Reading a nanobody interface on geranylgeranylglyceryl phosphate synthase

The target is geranylgeranylglyceryl phosphate synthase from an unclassified Gilvibacter; the stretch used here may be one domain of it.

Target sequence: MDTQRQTSIIQALVSAAESGKQQLAILVDPDKFDPASANEFLKRIPKQTTHLFVGGSEVPKDATAGTVASLRSAGLPIVLFPGDYDQLTNAADAVLFLSLYSGDNPEYLIGQQRKATSFLRHSTLEVIPTAYLLIDGGNQSAVARVTQTQALSQDNVDTVVEVALAAQYCGARCVYLEAGSGALKPVRPEIISAVRAAINLPLIVGGGIRSEAQMKTAYDAGANLLVMGTVFENHNR

Starting nanobody, numbered sequentially along the chain: QVQLQESGGGLVQPGGSLRLSCAASGTDVDDNNMGWYRQAPGKERELVASIVSFDWTRYAESVEGRFTISRDNVKNTLYLQMNSLKPEDTAMYYCRDIDDNSWGQGTQVTVSS

Predicted structure:
Amino acid sequence: MDTQRQTSIIQALVSAAESGKQQLAILVDPDKFDPASANEFLKRIPKQTTHLFVGGSEVPKDATAGTVASLRSAGLPIVLFPGDYDQLTNAADAVLFLSLYSGDNPEYLIGQQRKATSFLRHSTLEVIPTAYLLIDGGNQSAVARVTQTQALSQDNVDTVVEVALAAQYCGARCVYLEAGSGALKPVRPEIISAVRAAINLPLIVGGGIRSEAQMKTAYDAGANLLVMGTVFENHNR
Amino acid sequence: QVQLQESGGGLVQPGGSLRLSCAASGTDVDDNNMGWYRQAPGKERELVASIVSFDWTRYAESVEGRFTISRDNVKNTLYLQMNSLKPEDTAMYYCRDIDDNSWGQGTQVTVSS
């Protein structure tokens, strides 16, 4: 009996990037999400939503699995975006296996990742090596506080490009430019364009994107997938 | 505007096969996220299979390996090939345009010995 191979989430992301198809992920933080409200939440997300990301900085034990289960009826890919190794569940389809390449804290480059291997080795999750670059969004993000690292300056485009290239050479399958939850300003189009020109990987951009104009600016600069956090960024209309 | 019409249901013995079709108008099955859902008596409607951008697919654990979702852009039709059917697969099956949140009227699948 032939079993047809399923396209992986990373393969679909690469194909979308190559064809110029814009993708949008809505981030759901289990700490701030009530699974009983999932159906109402799903009615409010943009029609163009292609993925649901699930994750947060401080997530109660077992909350991630319940959140993922409540969102499965959407029929969209559910990708874990974990703040630490404790947020893994086989209920999702994939995990962004984040390595924080901005800053110099080995705990978030390889330490958390090593701790996750006992779960991932036996899991059904697609594991997506993801280079995570924190970009200065005008305020101190939760990521910067938790990881005790500094965001990369938006005035130093060359440094951001160098970090993204290093991550590609180290085997990352995609690059994620993160301005931070609650960022006052998103990643500038000059940075997005410079990184896009330098790498051969799908480019994810998130943090501080609150309008269709900001989305268009990021996509026009070369972002392949945008991430919008929290319910308030989309449904206040 | 979006209209979805399912067909291909029926009565079948355990181990048998059926192919469901969902003819669509007012939408393009290749451009939109599409899915098959089912509802057994007394239960909530559940996702059976979905197909999204670049043909990424997801299946309910209970049907994985037995069911295959596909689409044909020439006919603008979504399909569900159902093999090795079990009595537990008995349900009304619905086609859904996920982006538009539009549903068909459903087609009954009954698996009994």

The structures and the binding effects described here are all computed estimates, and only experiments could confirm them.

What happens when N33, in the nanobody's CDR1, becomes histidine? In the starting design, which serves as the first reference, this asparagine packs against the target's L76. N33H is expected to reduce affinity by a large margin, so the reference stays as it is. The model finds no reliable placement for H33, so the old contact with L76 can't be counted on. Histidine is bulkier than asparagine, and there may be little room for the extra size here.

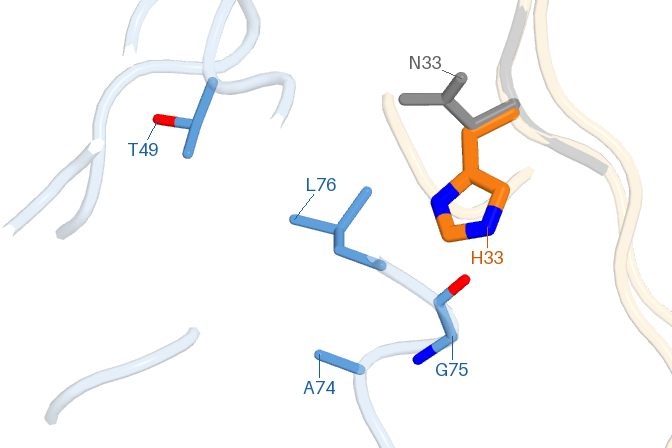
N33H in close-up, with the old side chain in gray, the new one in orange and target residues T49, A74, G75 and L76 in blue; the variant is laid onto the earlier design's pose. Each close-up shows one of several predicted models, with close polar atoms joined by dashes; some don't hold up in repeat predictions, and the text doesn't count them.

How does T57I change the edge of CDR2? T57 makes only a slight contact with the target's Q6. The mutation is expected to enhance affinity, and it becomes part of the reference. I57 now packs properly against Q6. Isoleucine is larger and greasier than threonine, so it probably covers more of the target's surface at this spot.

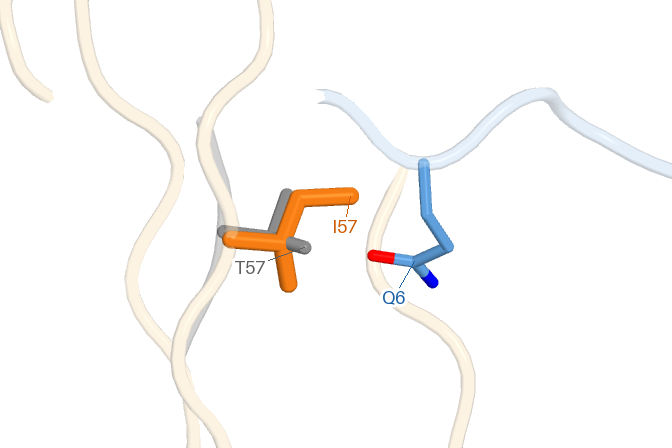
T57I in close-up, with target residue Q6.

What if W56, also in CDR2, is replaced by glutamine? The tryptophan lies across four target residues: S8, I9, P77 and D93. W56Q is predicted to cost a great deal of affinity, and the reference is kept. Q56 touches A12 instead, the whole pose shifts, and the nearby R58 loses both its packing on the target's R72 and its hydrogen bond to that residue's backbone. Glutamine is smaller, polar and not aromatic, so it likely can't replace the broad surface that tryptophan offers I9 and P77.

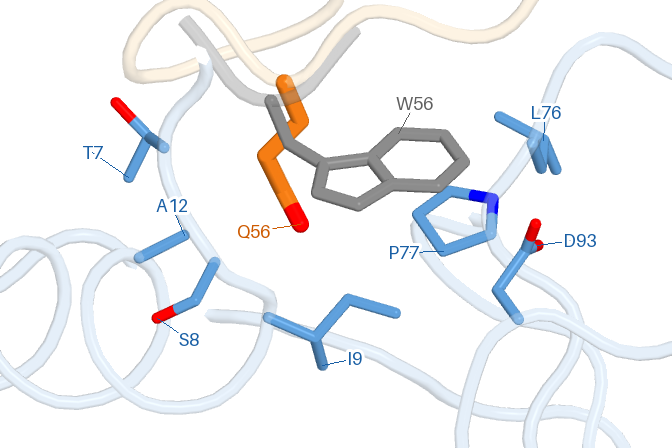
W56Q in close-up, with target residues T7, S8, I9, A12, L76, P77 and D93.

Does the acid at position 100 matter? D100 sits in CDR3 and forms a salt bridge with the target's K47. With D100G, affinity is expected to fall sharply, and the reference doesn't change. G100 has no steady contact with the target. Elsewhere, W56 no longer packs on S8, and R58 loses its hydrogen bond to the backbone of R72. The simplest reading is that glycine, having no side chain, leaves the positive charge of K47 without its partner.

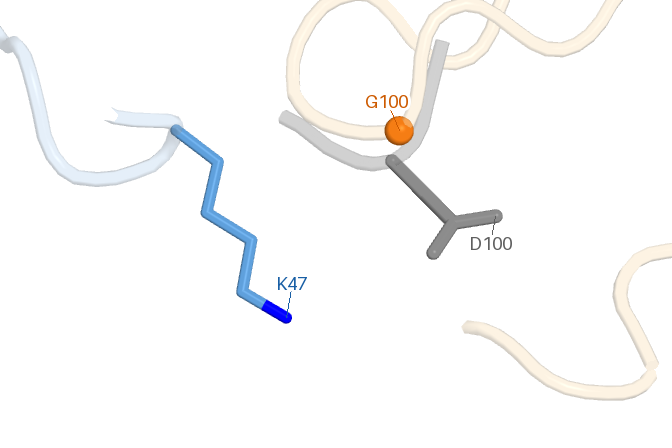
D100G in close-up, with target residue K47.

What do D28S/D55G do together? D28, in CDR1, has no steady contact with the target, while D55, in CDR2, only grazes T7. The pair is expected to leave affinity about where it was, and neither mutation is carried forward. S28 still makes no steady contact, and G55 lightly touches Q6 and T7. Since neither aspartate was doing much at the interface, there was probably little to lose.

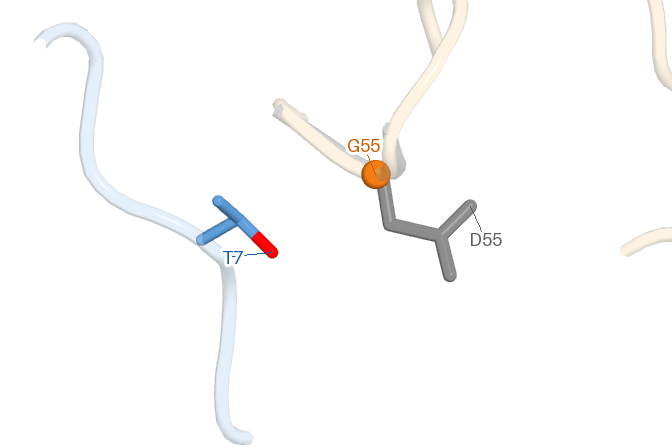
D55G in close-up, with target residue T7.

Can other side chains stand in at positions 54 and 98? F54M/I98V tests both at once. F54, in CDR2, packs against the target's A12, S15, A16, S19 and K21, and its own backbone hydrogen-bonds to T7. I98, in CDR3, packs on G75. The double mutant is predicted to bind far more weakly, so the reference stands. Neither new side chain gets a dependable position in the model. Methionine lacks the aromatic ring of phenylalanine, which may matter in this patch, but this trial alone can't say which of the two mutations does the damage.

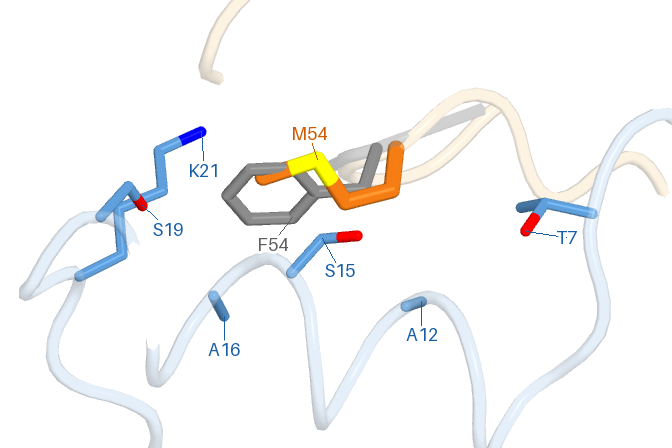
F54M in close-up, with target residues T7, A12, S15, A16, S19 and K21.

What about a charged residue at position 54? F54R/Y59N replaces the same phenylalanine, with the contacts just described, and also Y59, a CDR2 residue that brushes Q6 and R72. A large loss of affinity is expected, and the reference is unchanged. Once more the model can't place the new residues with confidence. Arginine gives up the aromatic ring and brings a positive charge toward a patch that includes the positively charged K21, a plausible problem, though the share owed to Y59N is unknown.

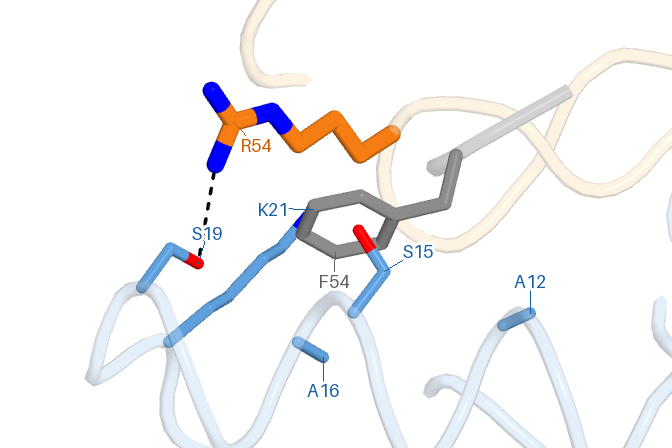
F54R in close-up, with target residues A12, S15, A16, S19 and K21.

Would a large aromatic side chain suit position 33? D31G/N33W puts one there. N33 packs on L76, while its CDR1 neighbor D31 makes a glancing contact with K21. Together the mutations are expected to reduce affinity severely, and the reference remains. Neither G31 nor W33 has a trustworthy placement. Tryptophan is much bulkier than asparagine, which again fits the idea of a tight space, but the loss of D31 is mixed into the result.

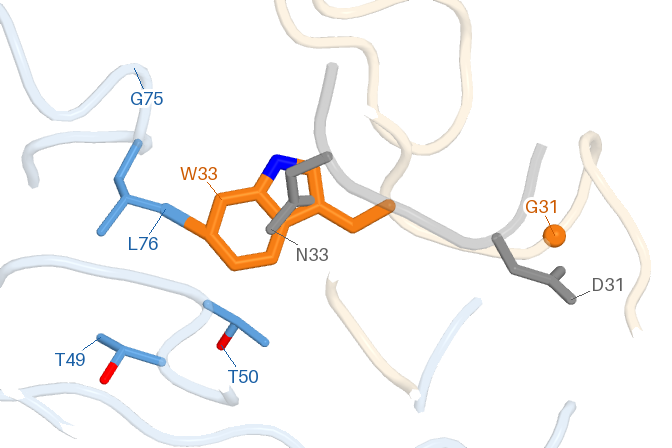
N33W and D31G in close-up, with target residues T49, T50, G75 and L76.

And a long, charged one? N33K/I98V swaps the asparagine that packs on L76 and the isoleucine that packs on G75. Predicted affinity drops steeply, so nothing is carried forward. The positions of K33 and V98 are both uncertain in the model. Lysine is longer than asparagine and brings a charge that greasy L76 can't satisfy. As before, I98V comes with a partner, so its own effect stays hidden.

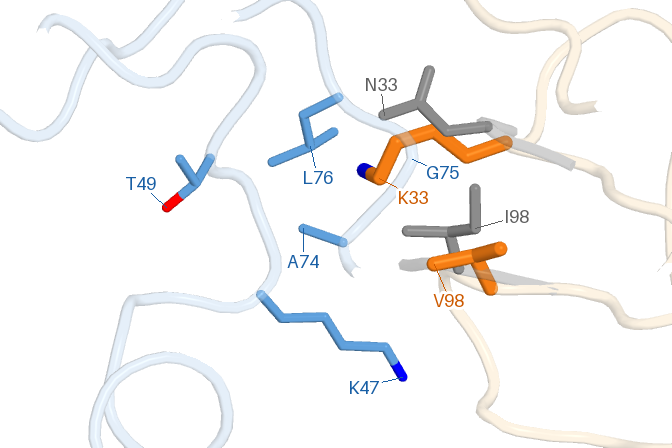
N33K and I98V in close-up, with target residues K47, T49, A74, G75 and L76.

Is greasiness alone enough at position 54? F54I, made by itself, replaces the phenylalanine that packs on A12, S15, A16, S19 and K21 with another hydrophobic residue. It is expected to weaken binding greatly, and the reference keeps its phenylalanine. I54 has no settled pose. With no second mutation to share the blame, this trial ties a large loss to position 54 itself. Isoleucine is hydrophobic but smaller and not aromatic, so the ring's size and flat face are probably what this patch needs.

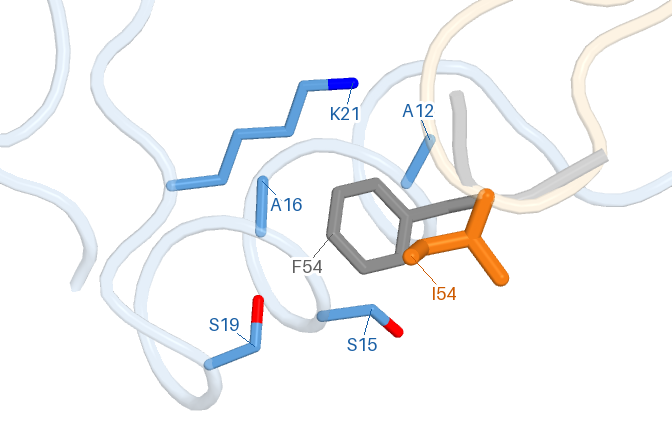
F54I in close-up, with target residues A12, S15, A16, S19 and K21.

What does a longer acid do at position 99? D99, in CDR3, lies beside D100 and touches K47 only lightly. D99E is expected to make no real difference to affinity, and the reference is retained. E99 lightly meets K47 and Q48. The packing of W56 on S8 and the hydrogen bond from R58 to the backbone of R72 both disappear, as they did with D100G. Here their loss carries no clear predicted cost, so the lost salt bridge looks like the better explanation for that earlier drop.

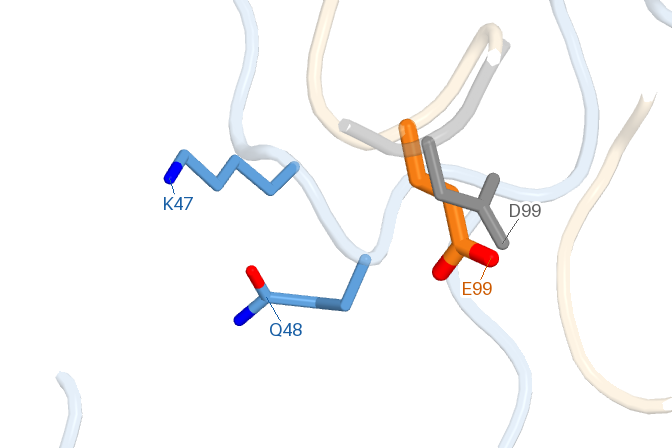
D99E in close-up, with target residues K47 and Q48.

And if the charge at position 99 is removed? D99T trades the aspartate that grazes K47 for a small, neutral, polar residue. Affinity is expected to improve, and T99 joins the reference. Its contact with K47 is as light as the one before, so the contacts don't explain the gain. If anything, removing a negative charge near a lysine might have been expected to hurt.

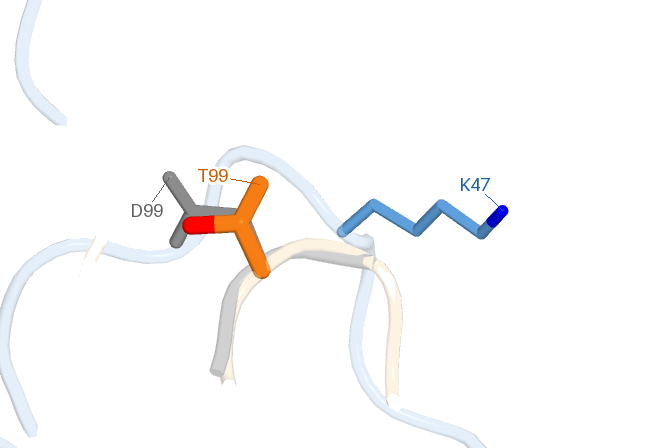
D99T in close-up, with target residue K47.

Can R58 give up its polar contacts? R58F/N101Q asks a lot of CDR2. R58 hydrogen-bonds to the backbones of R72 and L76, packs on R72 and forms a salt bridge with D93, but it also holds its positive charge close to that of R72. N101, in CDR3, has no steady contact. The pair is expected to enhance affinity, and both mutations enter the reference. F58 packs on R72, and Q101 lightly touches L42 and K43. Around them, Y37 now packs on S73, L47 on R72 and F54 on S19. Relief from the clash of like charges may outweigh the lost polar contacts, but the two mutations can't be told apart here.

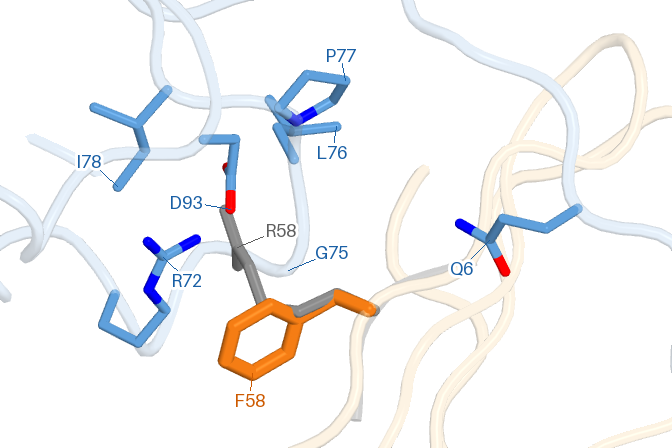
R58F in close-up, with target residues Q6, R72, G75, L76, P77, I78 and D93.

Does position 52 welcome a slightly larger side chain? V52, in the middle of CDR2, packs on P77. V52I is expected to reduce affinity, though less drastically than the heaviest losses above, and the reference keeps valine. I52 still packs on P77, so the contacts don't show what goes wrong. The added bulk may simply fit less well.

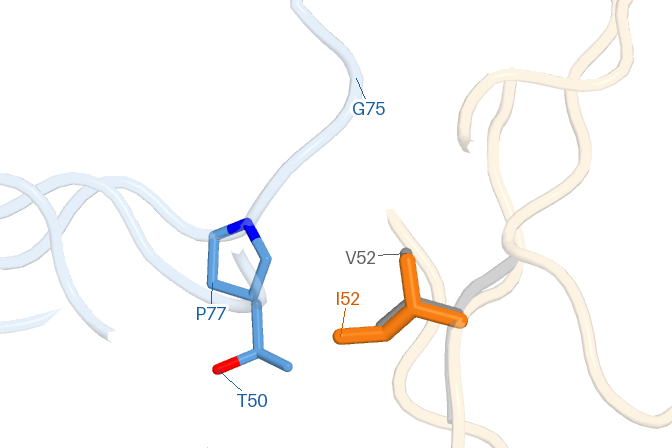
V52I in close-up, with target residues T50, G75 and P77.

Can glutamate do the work of D100? D100E lengthens the acid that pairs with K47. Predicted affinity is about the same, and the reference stays with aspartate. E100 keeps the salt bridge, and N33 gains packing on L76. The shared negative charge is the likely reason the swap is tolerated.

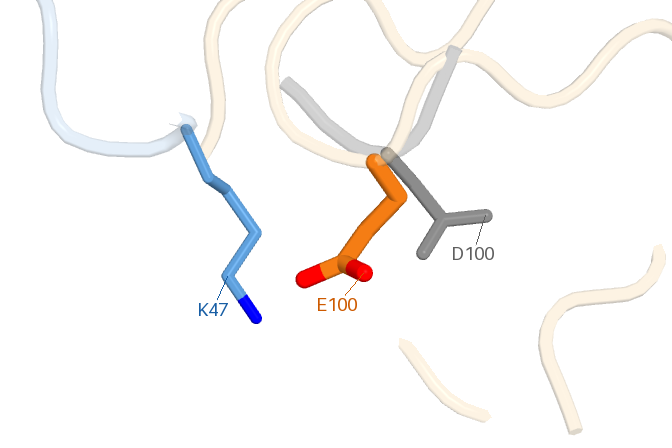
D100E in close-up, with target residue K47.

The best design overall is therefore the reference carrying T57I, D99T and R58F/N101Q, and it is predicted to bind far better than the starting nanobody.

Final nanobody: QVQLQESGGGLVQPGGSLRLSCAASGTDVDDNNMGWYRQAPGKERELVASIVSFDWIFYAESVEGRFTISRDNVKNTLYLQMNSLKPEDTAMYYCRDITDQSWGQGTQVTVSS

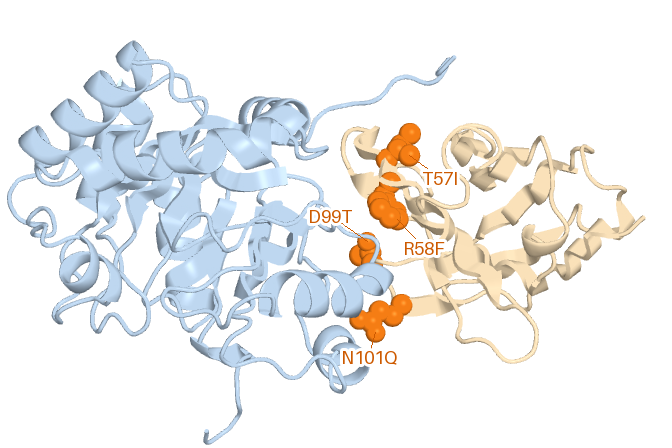
The whole final complex, with the target in pale blue, the nanobody in pale orange and the side chains that differ from the start as orange spheres.

What does this target want from a binder? The predictions favor phenylalanine at position 54, set against A12, S15, A16, S19 and K21. Isoleucine alone is costly there, and methionine and arginine fare no better in company. Position 56 favors a broad aromatic such as tryptophan over I9 and P77; glutamine is a poor substitute, and other aromatics are untested. Position 100 needs a negative charge for K47, from either aspartate or glutamate.

Position 33 favors compact asparagine: histidine alone is harmful, and the larger tryptophan and lysine also appear in failing pairs. Position 52 prefers valine to isoleucine. Position 57 gains from a hydrophobic side chain against Q6. At position 58, phenylalanine over R72 looks better than another positive charge, though N101Q may share that credit. Threonine suits position 99 for reasons the contacts don't reveal.

Things to avoid are extra bulk at 33, loss of the aromatic ring at 54 and loss of the acid at 100. I98V remains an open question, because it never appears alone.